The target was a cytidine deaminase from Pseudomonadota, an enzyme that converts cytidine to uridine. The site comprised one face of its N-terminal helix and a neighbouring stretch of loop and strand, and the binder was an antibody Fv. Every structure and outcome described here was computed, and none was measured in a laboratory.

Target sequence: MDDKMTATLTQKALAARNNAYAPYSRFHVGAALITEDGQVFSGCNVENAAYPEGVCAEAGAISAMVAAGGSRKIASIMVAGKGPAPCLPCGGCRQKIREFATARTCVLVVDEDGALLFKDELHALLPSSFGPENLETGTEGKPA

Starting design: VH: QVQLVQSGAELKKPGASVKLSCKASGYTFTDYAISWVKQATGQGLEWIGEIILMIDIAYYNEKFKGRATLTADKSTSTAYMELRSLRSEDSAVYFCARSDLLAGEPIWGTGTTVTVSS VL: DIQMTQSPSSLSASVGDRVTITCKASDHINDELAWYQQKPGQAPRLLISGASRLATGVPSRFSGSGTGKDYTLTISSLQPEDFATYYCQQYYVYPETFGGGTKVEIK

Co-folded model of the target and the binder:
């Protein structure tokens, strides 16, 4: 991912983070993803008084991507949260990313100042994962 | 309502420095980037670099090899470009522009003429 | 760096003519291409972004087309106010780069 795309995803993730609705935890998270066809979508966490009904930033970005009706293949996703420990996607959010991931999908994490804290491929964060291919019937052995 | 107002014309000698300003209004300054573009008299447009205001990081065209420095003052919504070790070929109009990074829909400043002569 | 090759460098046309200007990128730019109009002493004016998206307030006689590396600006019926220099710009990767310009002169 080139410098401009890294800067763009960082900016969009932090801008989304500034709009996060987190009155209960006060932990604000933003996310920005780029699809393989080059479109960018962002989201932020939206907490709920019924705690299980909260929505993570990554899910918000994915929802925006799907709603736009274009490519659903995530090339990279940037997550912005408070440092110094990287605000990695939780396990559930890793699985949500996986649904639209390719073999090369990259996860990046920045702190509140835009400093890069983490970068790796999704499959390193979620090895041997369950995916859409596990539900396919009669498509075994076909190339991706 | 969105405006980028640039500082006035500059006359400089070779070897001097110049610091140009670009005052933004009518929008949330930190939600965007500020790009800088050079246009020598009768010539085309050349991208110098941009500063991403949310993260206060600047990116540069290598051609300007550390002679250009992009900064901003968030409290005054003002971006700056300093160009050091001026040469006669630096004589140009310098534009700032608000960049949204993705949509390619910049809003341009008024331009500042810099003249470098002995 | 991605070079933008714009042609022609100049052209003369009459009011009412269809004018086309082309811009070729040295590598794929994912339709992240803008077209500008510039008159002497003025800042560039955005006409088109995203290769084909008309900017607010720009007359519908301007249109953009193309994909990949090859892009075209079309003025369907040239008006007296359209005499200017036109530039393309890729904003896909740093450094962002402009075409060399096309000066449109009215006969």
């Amino acid at each position: 991912m080139d410098d401009k795309m890294t800067a763009t995803l960082t900016q969009k993730a932090l801008a989304a983070r500034n709009n996060a609705y987190a009155p209960y935890s006060r932990f604000h998270v933003g996310a920005a993803l780029i699809t393989e066809d080059g479109q960018v979508f962002s989201g932020c966490n939206v907490e709920n008084a019924a705690y299980p009904e909260g929505v993570c930033a990554e899910a918000g970005a994915i929802s925006a991507m799907v709603a736009a009706g274009g490519s659903r293949k995530i090339a990279s996703i940037m997550v912005a949260g408070k440092g110094p420990a990287p605000c990695l996607p939780c396990g559930g959010c890793r699985q949500k990313i996986r649904e639209f991931a390719t073999a090369r999908t990259c996860v990046l994490v920045v702190d509140e100042d835009g400093a890069l804290l983490f970068k790796d491929e999704l499959h390193a964060l979620l090895p041997s994962s369950f995916g859409p291919e596990n539900l396919e019937t009669g498509t075994e052995g076909k190339p991706a | 309502q969105v405006q980028l107002v640039q500082s006035g014309a500059e006359l400089k000698k070779p070897g001097a420095s110049v610091k140009l300003s670009c005052k933004a209004s009518g929008y949330t300054f930190t939600d965007y980037a500020i790009s800088w573009v050079k246009q020598a008299t009768g010539q085309g447009l050349e991208w110098i670099g941009e500063i991403i205001l949310m993260i206060d990081i600047a990116y540069y065209n290598e051609k300007f090899k550390g002679r250009a420095t992009l900064t901003a003052d968030k409290s005054t919504s003002t971006a700056y470009m300093e160009l050091r070790s001026l040469r006669s070929e630096d004589s140009a109009v310098y534009f700032c522009a608000r960049s949204d990074l993705l949509a390619g829909e910049p809003i341009w400043g008024t331009g500042t003429t810099v003249t470098v002569s002995s | 760096d991605i070079q933008m090759t714009q042609s022609p460098s100049s052209l003369s046309a009459s009011v009412g003519d269809r004018v086309t200007i082309t811009c070729k990128a040295s590598d794929h730019i994912n339709d992240e291409l803008a077209w500008y109009q510039q008159k002497p002493g003025q800042a560039p004016r955005l006409l088109i972004s995203g290769a084909s998206r008309l900017a607010t307030g720009v007359p519908s006689r301007f249109s953009g087309s193309g994909t990949g590396k090859d892009y075209t600006l079309t003025i369907s019926s040239l008006q007296p106010e359209d005499f200017a220099t036109y530039y393309c710009q890729q904003y896909y990767v740093y450094p962002e780069t402009f075409g060399g310009g096309t000066k449109v002169e009215i006969k």

Numbering runs sequentially along each chain and follows no antibody scheme. Binder residues are marked heavy or light, and the rest belong to the target. At the start, the heavy-chain loops lay along the helix, while light Glu96 formed a salt bridge with target Lys4. Each candidate was made from, and compared with, the best design so far, called the working design.

Consider light Y94W, which left predicted affinity about the same. Light Tyr94, in CDR-L3, had rested against target Asp3 and Lys4. The larger indole also reached Ala7, but heavy Tyr59 lost its contact with Asp3, so gain and loss may have cancelled. The substitution was not kept.

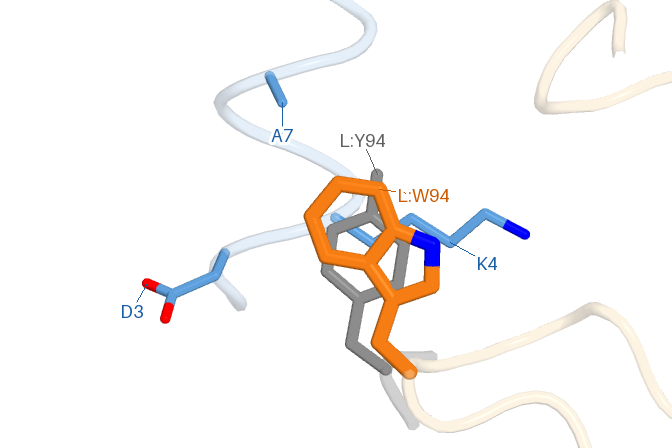
Light Y94W beside target Asp3, Lys4 and Ala7, with the old side chain gray, the new one orange and target residues blue. These views use one predicted model apiece and draw its polar contacts as dashes; the description keeps to bonds found in a majority of the models.

On the next prediction, heavy L102N made binding stronger. Heavy Leu102, in CDR-H3, had lain against target Thr8, Lys12 and Val40, and asparagine retained Thr8 and Val40. Backbone hydrogen bonds appeared between heavy Thr30 and target Gln11 and between heavy Leu101 and target Lys4. A small amide plausibly suited this partly polar surface better than a hydrocarbon. This candidate became the working design.

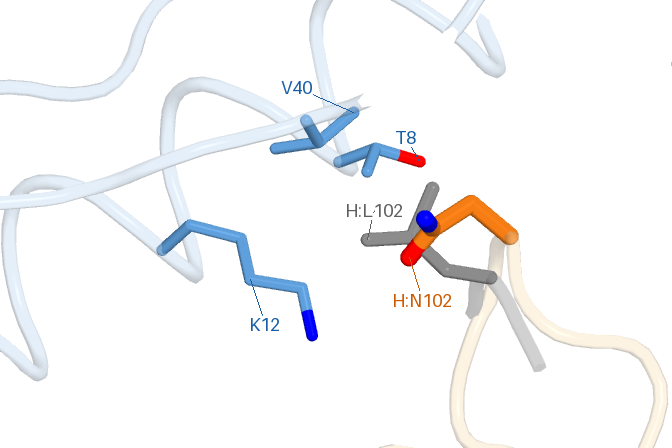
Heavy L102N beside target Thr8, Lys12 and Val40.

In this binder, heavy Y59K/N102S with light E96Q sharply reduced predicted binding. The candidate could not be placed reliably, so its contacts were unknown. It lacked the ring that had covered target Asp3 and Ala7, the amide beside Thr8 and Val40, and the charge that had paired with Lys4. Any of these losses could have mattered, and none was kept.

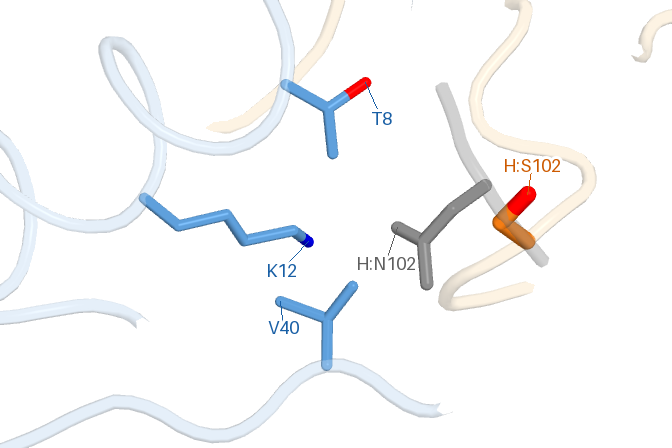
Heavy N102S, laid onto the earlier design's pose, with target Thr8, Lys12 and Val40.

Scoring heavy Y59W suggested much poorer binding, and it was discarded. Tryptophan at this CDR-H2 position met target Asp3 and Ala7 just as tyrosine had, so the contacts did not explain the drop.

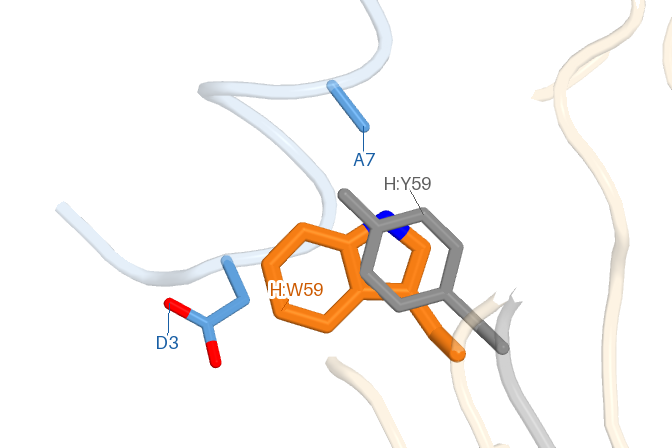
Heavy Y59W against target Asp3 and Ala7.

With heavy N102Q and light Y94V, the modelled binder held the target far less firmly, and no dependable arrangement emerged. Glutamine lengthened the side chain beside target Thr8 and Val40, while valine removed the ring next to Asp3 and Lys4. Either might have spoiled the fit, and the working design stood.

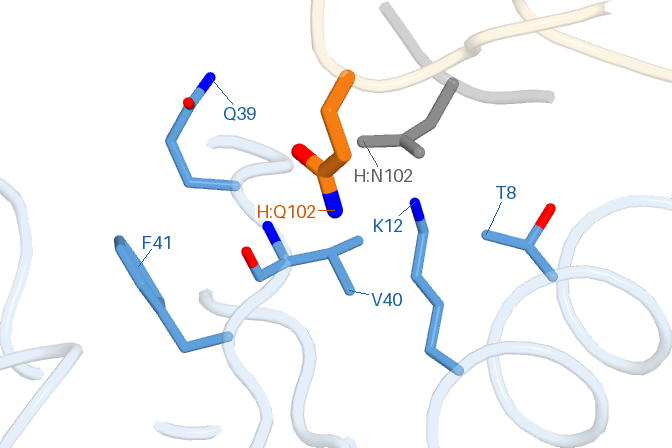
Heavy N102Q, superimposed on the earlier design's pose, with target Thr8, Lys12, Gln39, Val40 and Phe41.

Consider heavy D31E/D100E, which greatly lowered predicted affinity. Heavy Glu31, in CDR-H1, preserved the backbone hydrogen bond to target Gln11. Heavy Glu100, in CDR-H3, formed a salt bridge with Lys12, which aspartate had only grazed, but heavy Thr30 lost its bond to Gln11. A new charge pair was thus no guarantee of improvement, and both aspartates stayed.

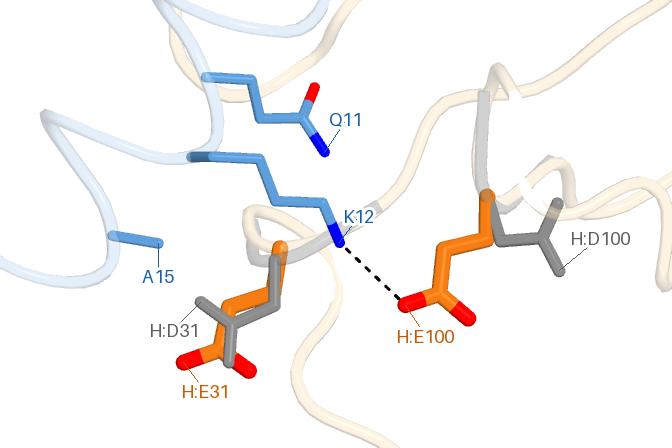
Heavy D31E/D100E near target Gln11, Lys12 and Ala15.

By prediction, heavy Y59M/N102E with light V93K made binding much weaker. Heavy Met59 scarcely reached target Asp3 and no longer met Ala7, while heavy Glu102 kept Val40 but lost Thr8. Light Lys93 settled against Asp2, which valine had only brushed. The binder also shifted, losing the backbone bonds of heavy Thr30 and heavy Leu101 and the contact of heavy Ile52 with Ala7. No one substitution could be blamed, and all were dropped.

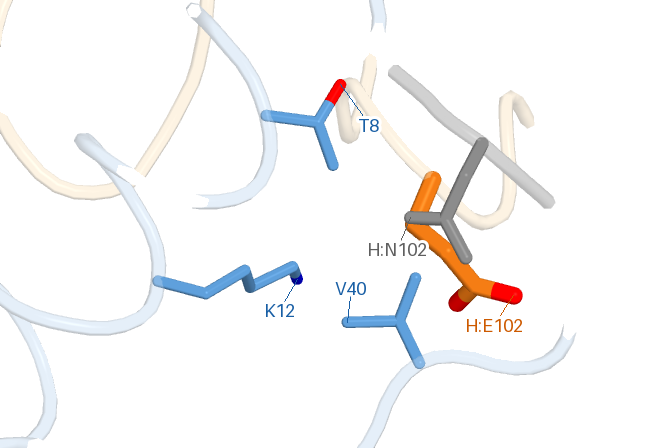
Heavy N102E beside target Thr8, Lys12 and Val40.

Scoring heavy Y32H/L53P with light Y94F suggested better binding. Light Phe94 kept a ring against target Asp3 and Lys4 and added Ala7. Heavy His32 lightly touched Lys12 as well as Gln11, and heavy position 53 had no lasting contact before or after.

Around them, heavy Asp31 gained target Ala15, heavy Met54 moved from Ala15 to Asn18, heavy Ile55 moved from Thr10 to Leu14, and heavy Leu101 lost its bond to Lys4. Proline restricts the backbone and may have reshaped CDR-H2, although its effect was not isolated. All three substitutions entered the working design.

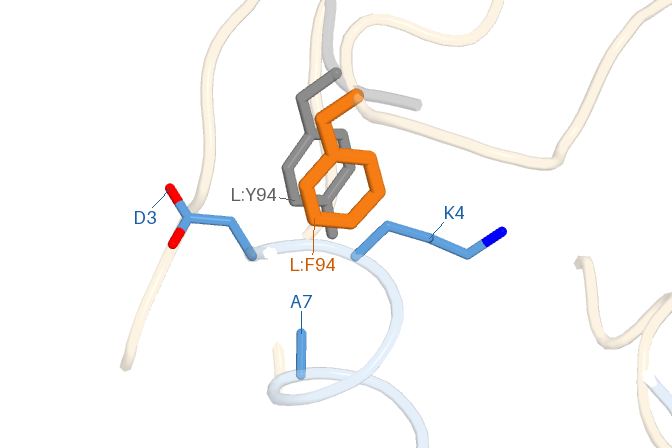
Light Y94F against target Asp3, Lys4 and Ala7.

With light Y91L, the binder was predicted to hold the target far less firmly. Light Tyr91 had made a backbone hydrogen bond to target Lys4, whereas the leucine candidate had no trustworthy placement. A backbone bond needs no particular side chain, so the tyrosine may have served to position CDR-L3. It was retained.

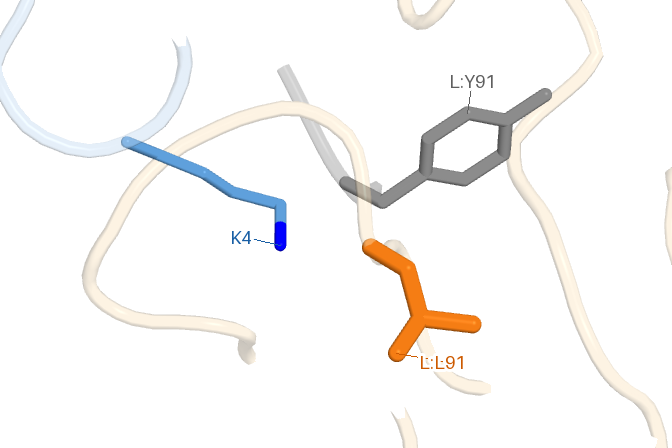
Light Y91L beside target Lys4.

Consider heavy I52F/I57Q, which raised predicted affinity. In CDR-H2, heavy Ile52 had contacted target Ala7 and Gln11, and phenylalanine covered Thr8 too. Heavy Gln57 gave up isoleucine's glancing contact with Asp113. Heavy Asp31 switched its backbone bond from Gln11 to Lys12, heavy Met54 exchanged Asn18 for Gln11 and Ala15, and heavy Ile55 left Leu14. A broad ring probably fitted well over the small side chains on this helix face, though either substitution could have contributed. Both were carried forward.

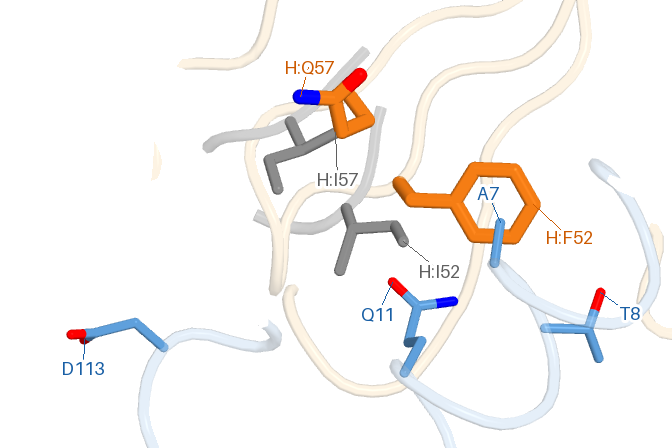
Heavy I52F/I57Q with target Ala7, Thr8, Gln11 and Asp113.

As computed, heavy N102D with light F94L made binding much weaker. By now heavy Asn102 was hydrogen-bonded to target Lys4 and the Gly38 backbone, and it shared a main-chain bond with Val40. Aspartate, whose charged side chain cannot donate a hydrogen bond, merely skimmed Gly38.

Light Leu94 still met target Lys4, as phenylalanine had, and heavy Glu50 gained a salt bridge to that lysine. However, light Asn30, light Glu32 and light Tyr91 lost their respective interactions with Glu36, Gly38 and Lys4. The missing amide was a likely but unproven cause, and the candidate was set aside.

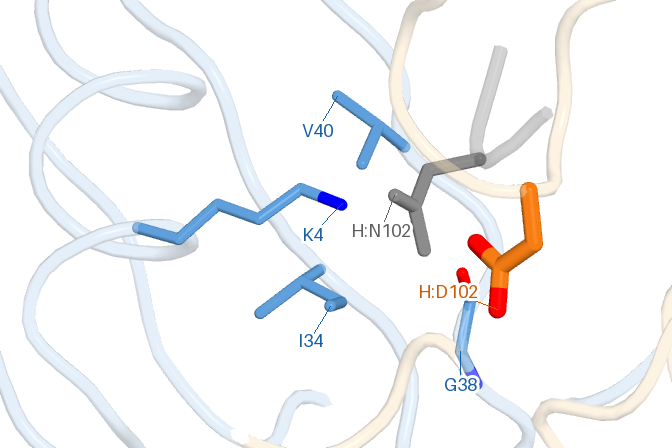
Heavy N102D among target Lys4, Ile34, Gly38 and Val40.

In this binder, heavy Y59I/A103Q greatly reduced expected binding and left the position on the target uncertain. Isoleucine replaced the ring over target Asp3 and Ala7, and glutamine added bulk where heavy Ala103 had just reached Lys12 and Val40. Lost packing or crowding could have been responsible, and neither substitution was kept.

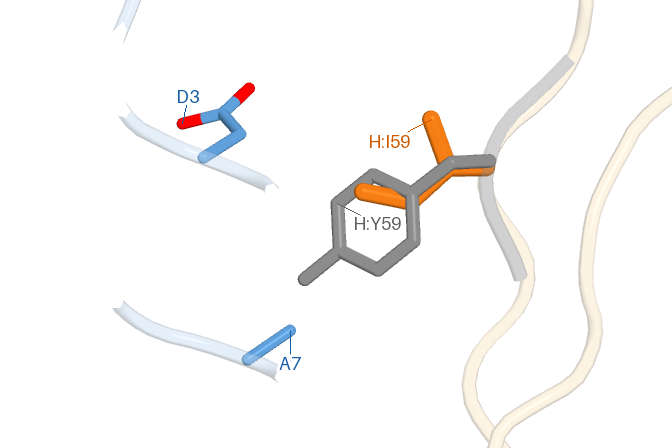
Heavy Y59I, laid onto the earlier design's pose, with target Asp3 and Ala7.

Scoring heavy D31E with light Y91F suggested far poorer binding. Heavy Glu31 kept the backbone bond to target Lys12 but lost Ala15, and light Phe91 lost the backbone bond to Lys4. Heavy His32 traded its bond to Lys12 for a backbone bond to Gln11, while heavy Asn102 lost its bonds to Lys4 and Gly38. Even conservative substitutions could apparently disturb the wider network. The working design was unchanged.

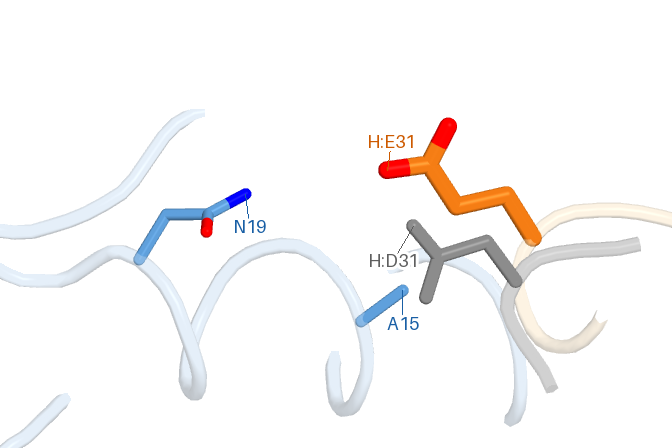
Heavy D31E near target Ala15 and Asn19.

With heavy D100E alone, the modelled binder held the target about as firmly, and the substitution was not adopted. Either acid formed a salt bridge with target Lys12. Glutamate added a hydrogen bond to Gln11, while light Glu96 lost its packing against Lys4. This tolerance cast suspicion on heavy D31E in the earlier pairing of the two, although the working design had since changed.

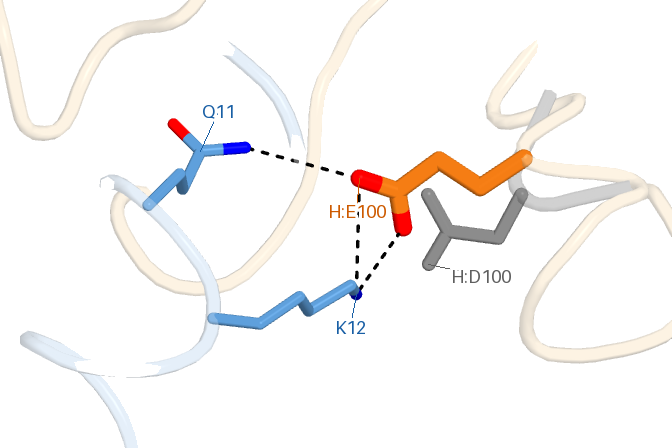
Heavy D100E beside target Gln11 and Lys12.

On this prediction, heavy F52L with light Y92F made binding weaker. Heavy Leu52 kept target Ala7 and Gln11 but lost Thr8, and light position 92 stayed marginal, brushing Asp2 as well as Lys4. Heavy Thr30 and heavy Asp31 regained backbone bonds to Gln11, the latter leaving Lys12. Heavy Met54 lost its packing on Gln11, and heavy Ile55 moved from Ala7 to Asp113. This partial return to the earlier contacts supported a role for the heavy Phe52 ring without proving it. The candidate was dropped.

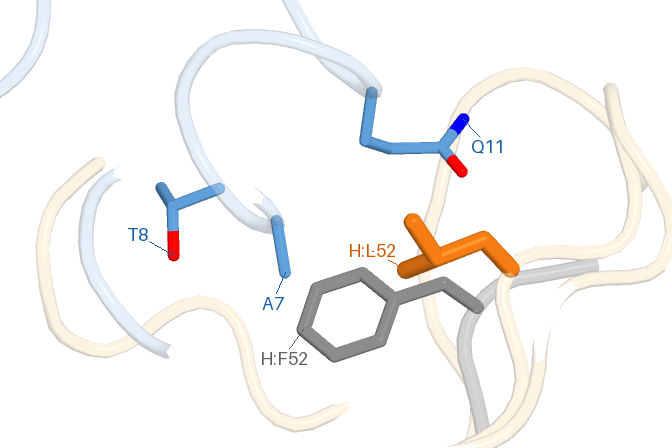
Heavy F52L against target Ala7, Thr8 and Gln11.

The best design overall therefore carried heavy Y32H/I52F/L53P/I57Q/L102N and light Y94F. Its predicted binding was far better than that of the starting design, and its interface was modelled with confidence.

Final design: VH: QVQLVQSGAELKKPGASVKLSCKASGYTFTDHAISWVKQATGQGLEWIGEIFPMIDQAYYNEKFKGRATLTADKSTSTAYMELRSLRSEDSAVYFCARSDLNAGEPIWGTGTTVTVSS VL: DIQMTQSPSSLSASVGDRVTITCKASDHINDELAWYQQKPGQAPRLLISGASRLATGVPSRFSGSGTGKDYTLTISSLQPEDFATYYCQQYYVFPETFGGGTKVEIK

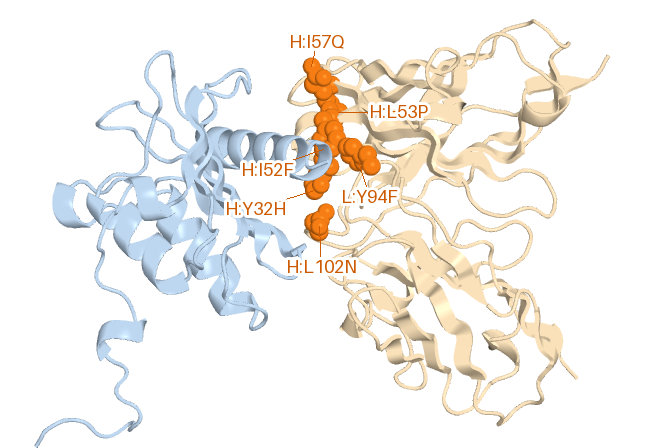
The whole final complex, with the target pale blue, the binder pale orange and side chains that differ from the start as orange spheres.

Along the target helix, the predictions favored broad packing surfaces: heavy Tyr59 over Asp3 and Ala7, heavy Phe52 over Ala7, Thr8 and Gln11, and heavy Met54 across Gln11, Leu14 and Ala15. They also favored polar partners for both target lysines. Lys4 met the acid of light Glu96 and a backbone bond from light Tyr91, with an aromatic ring alongside at light position 94. Lys12 met heavy Asp31, heavy His32 and an acid of either length at heavy position 100. At the adjoining loop and strand, the preference was for a short neutral amide, heavy Asn102, linking Lys4, Gly38 and Val40, with light Asn30, light Glu32 and light Arg53 engaging Glu36, Gly38 and Gln39.

The predictions argued most directly against replacing heavy Tyr59 or light Tyr91. Less certainly, because the substitutions came in combinations, they disfavored lengthening heavy Asp31, shrinking heavy Phe52, neutralizing light Glu96, removing the ring at light position 94, and giving heavy Asn102 a negative charge or a different length.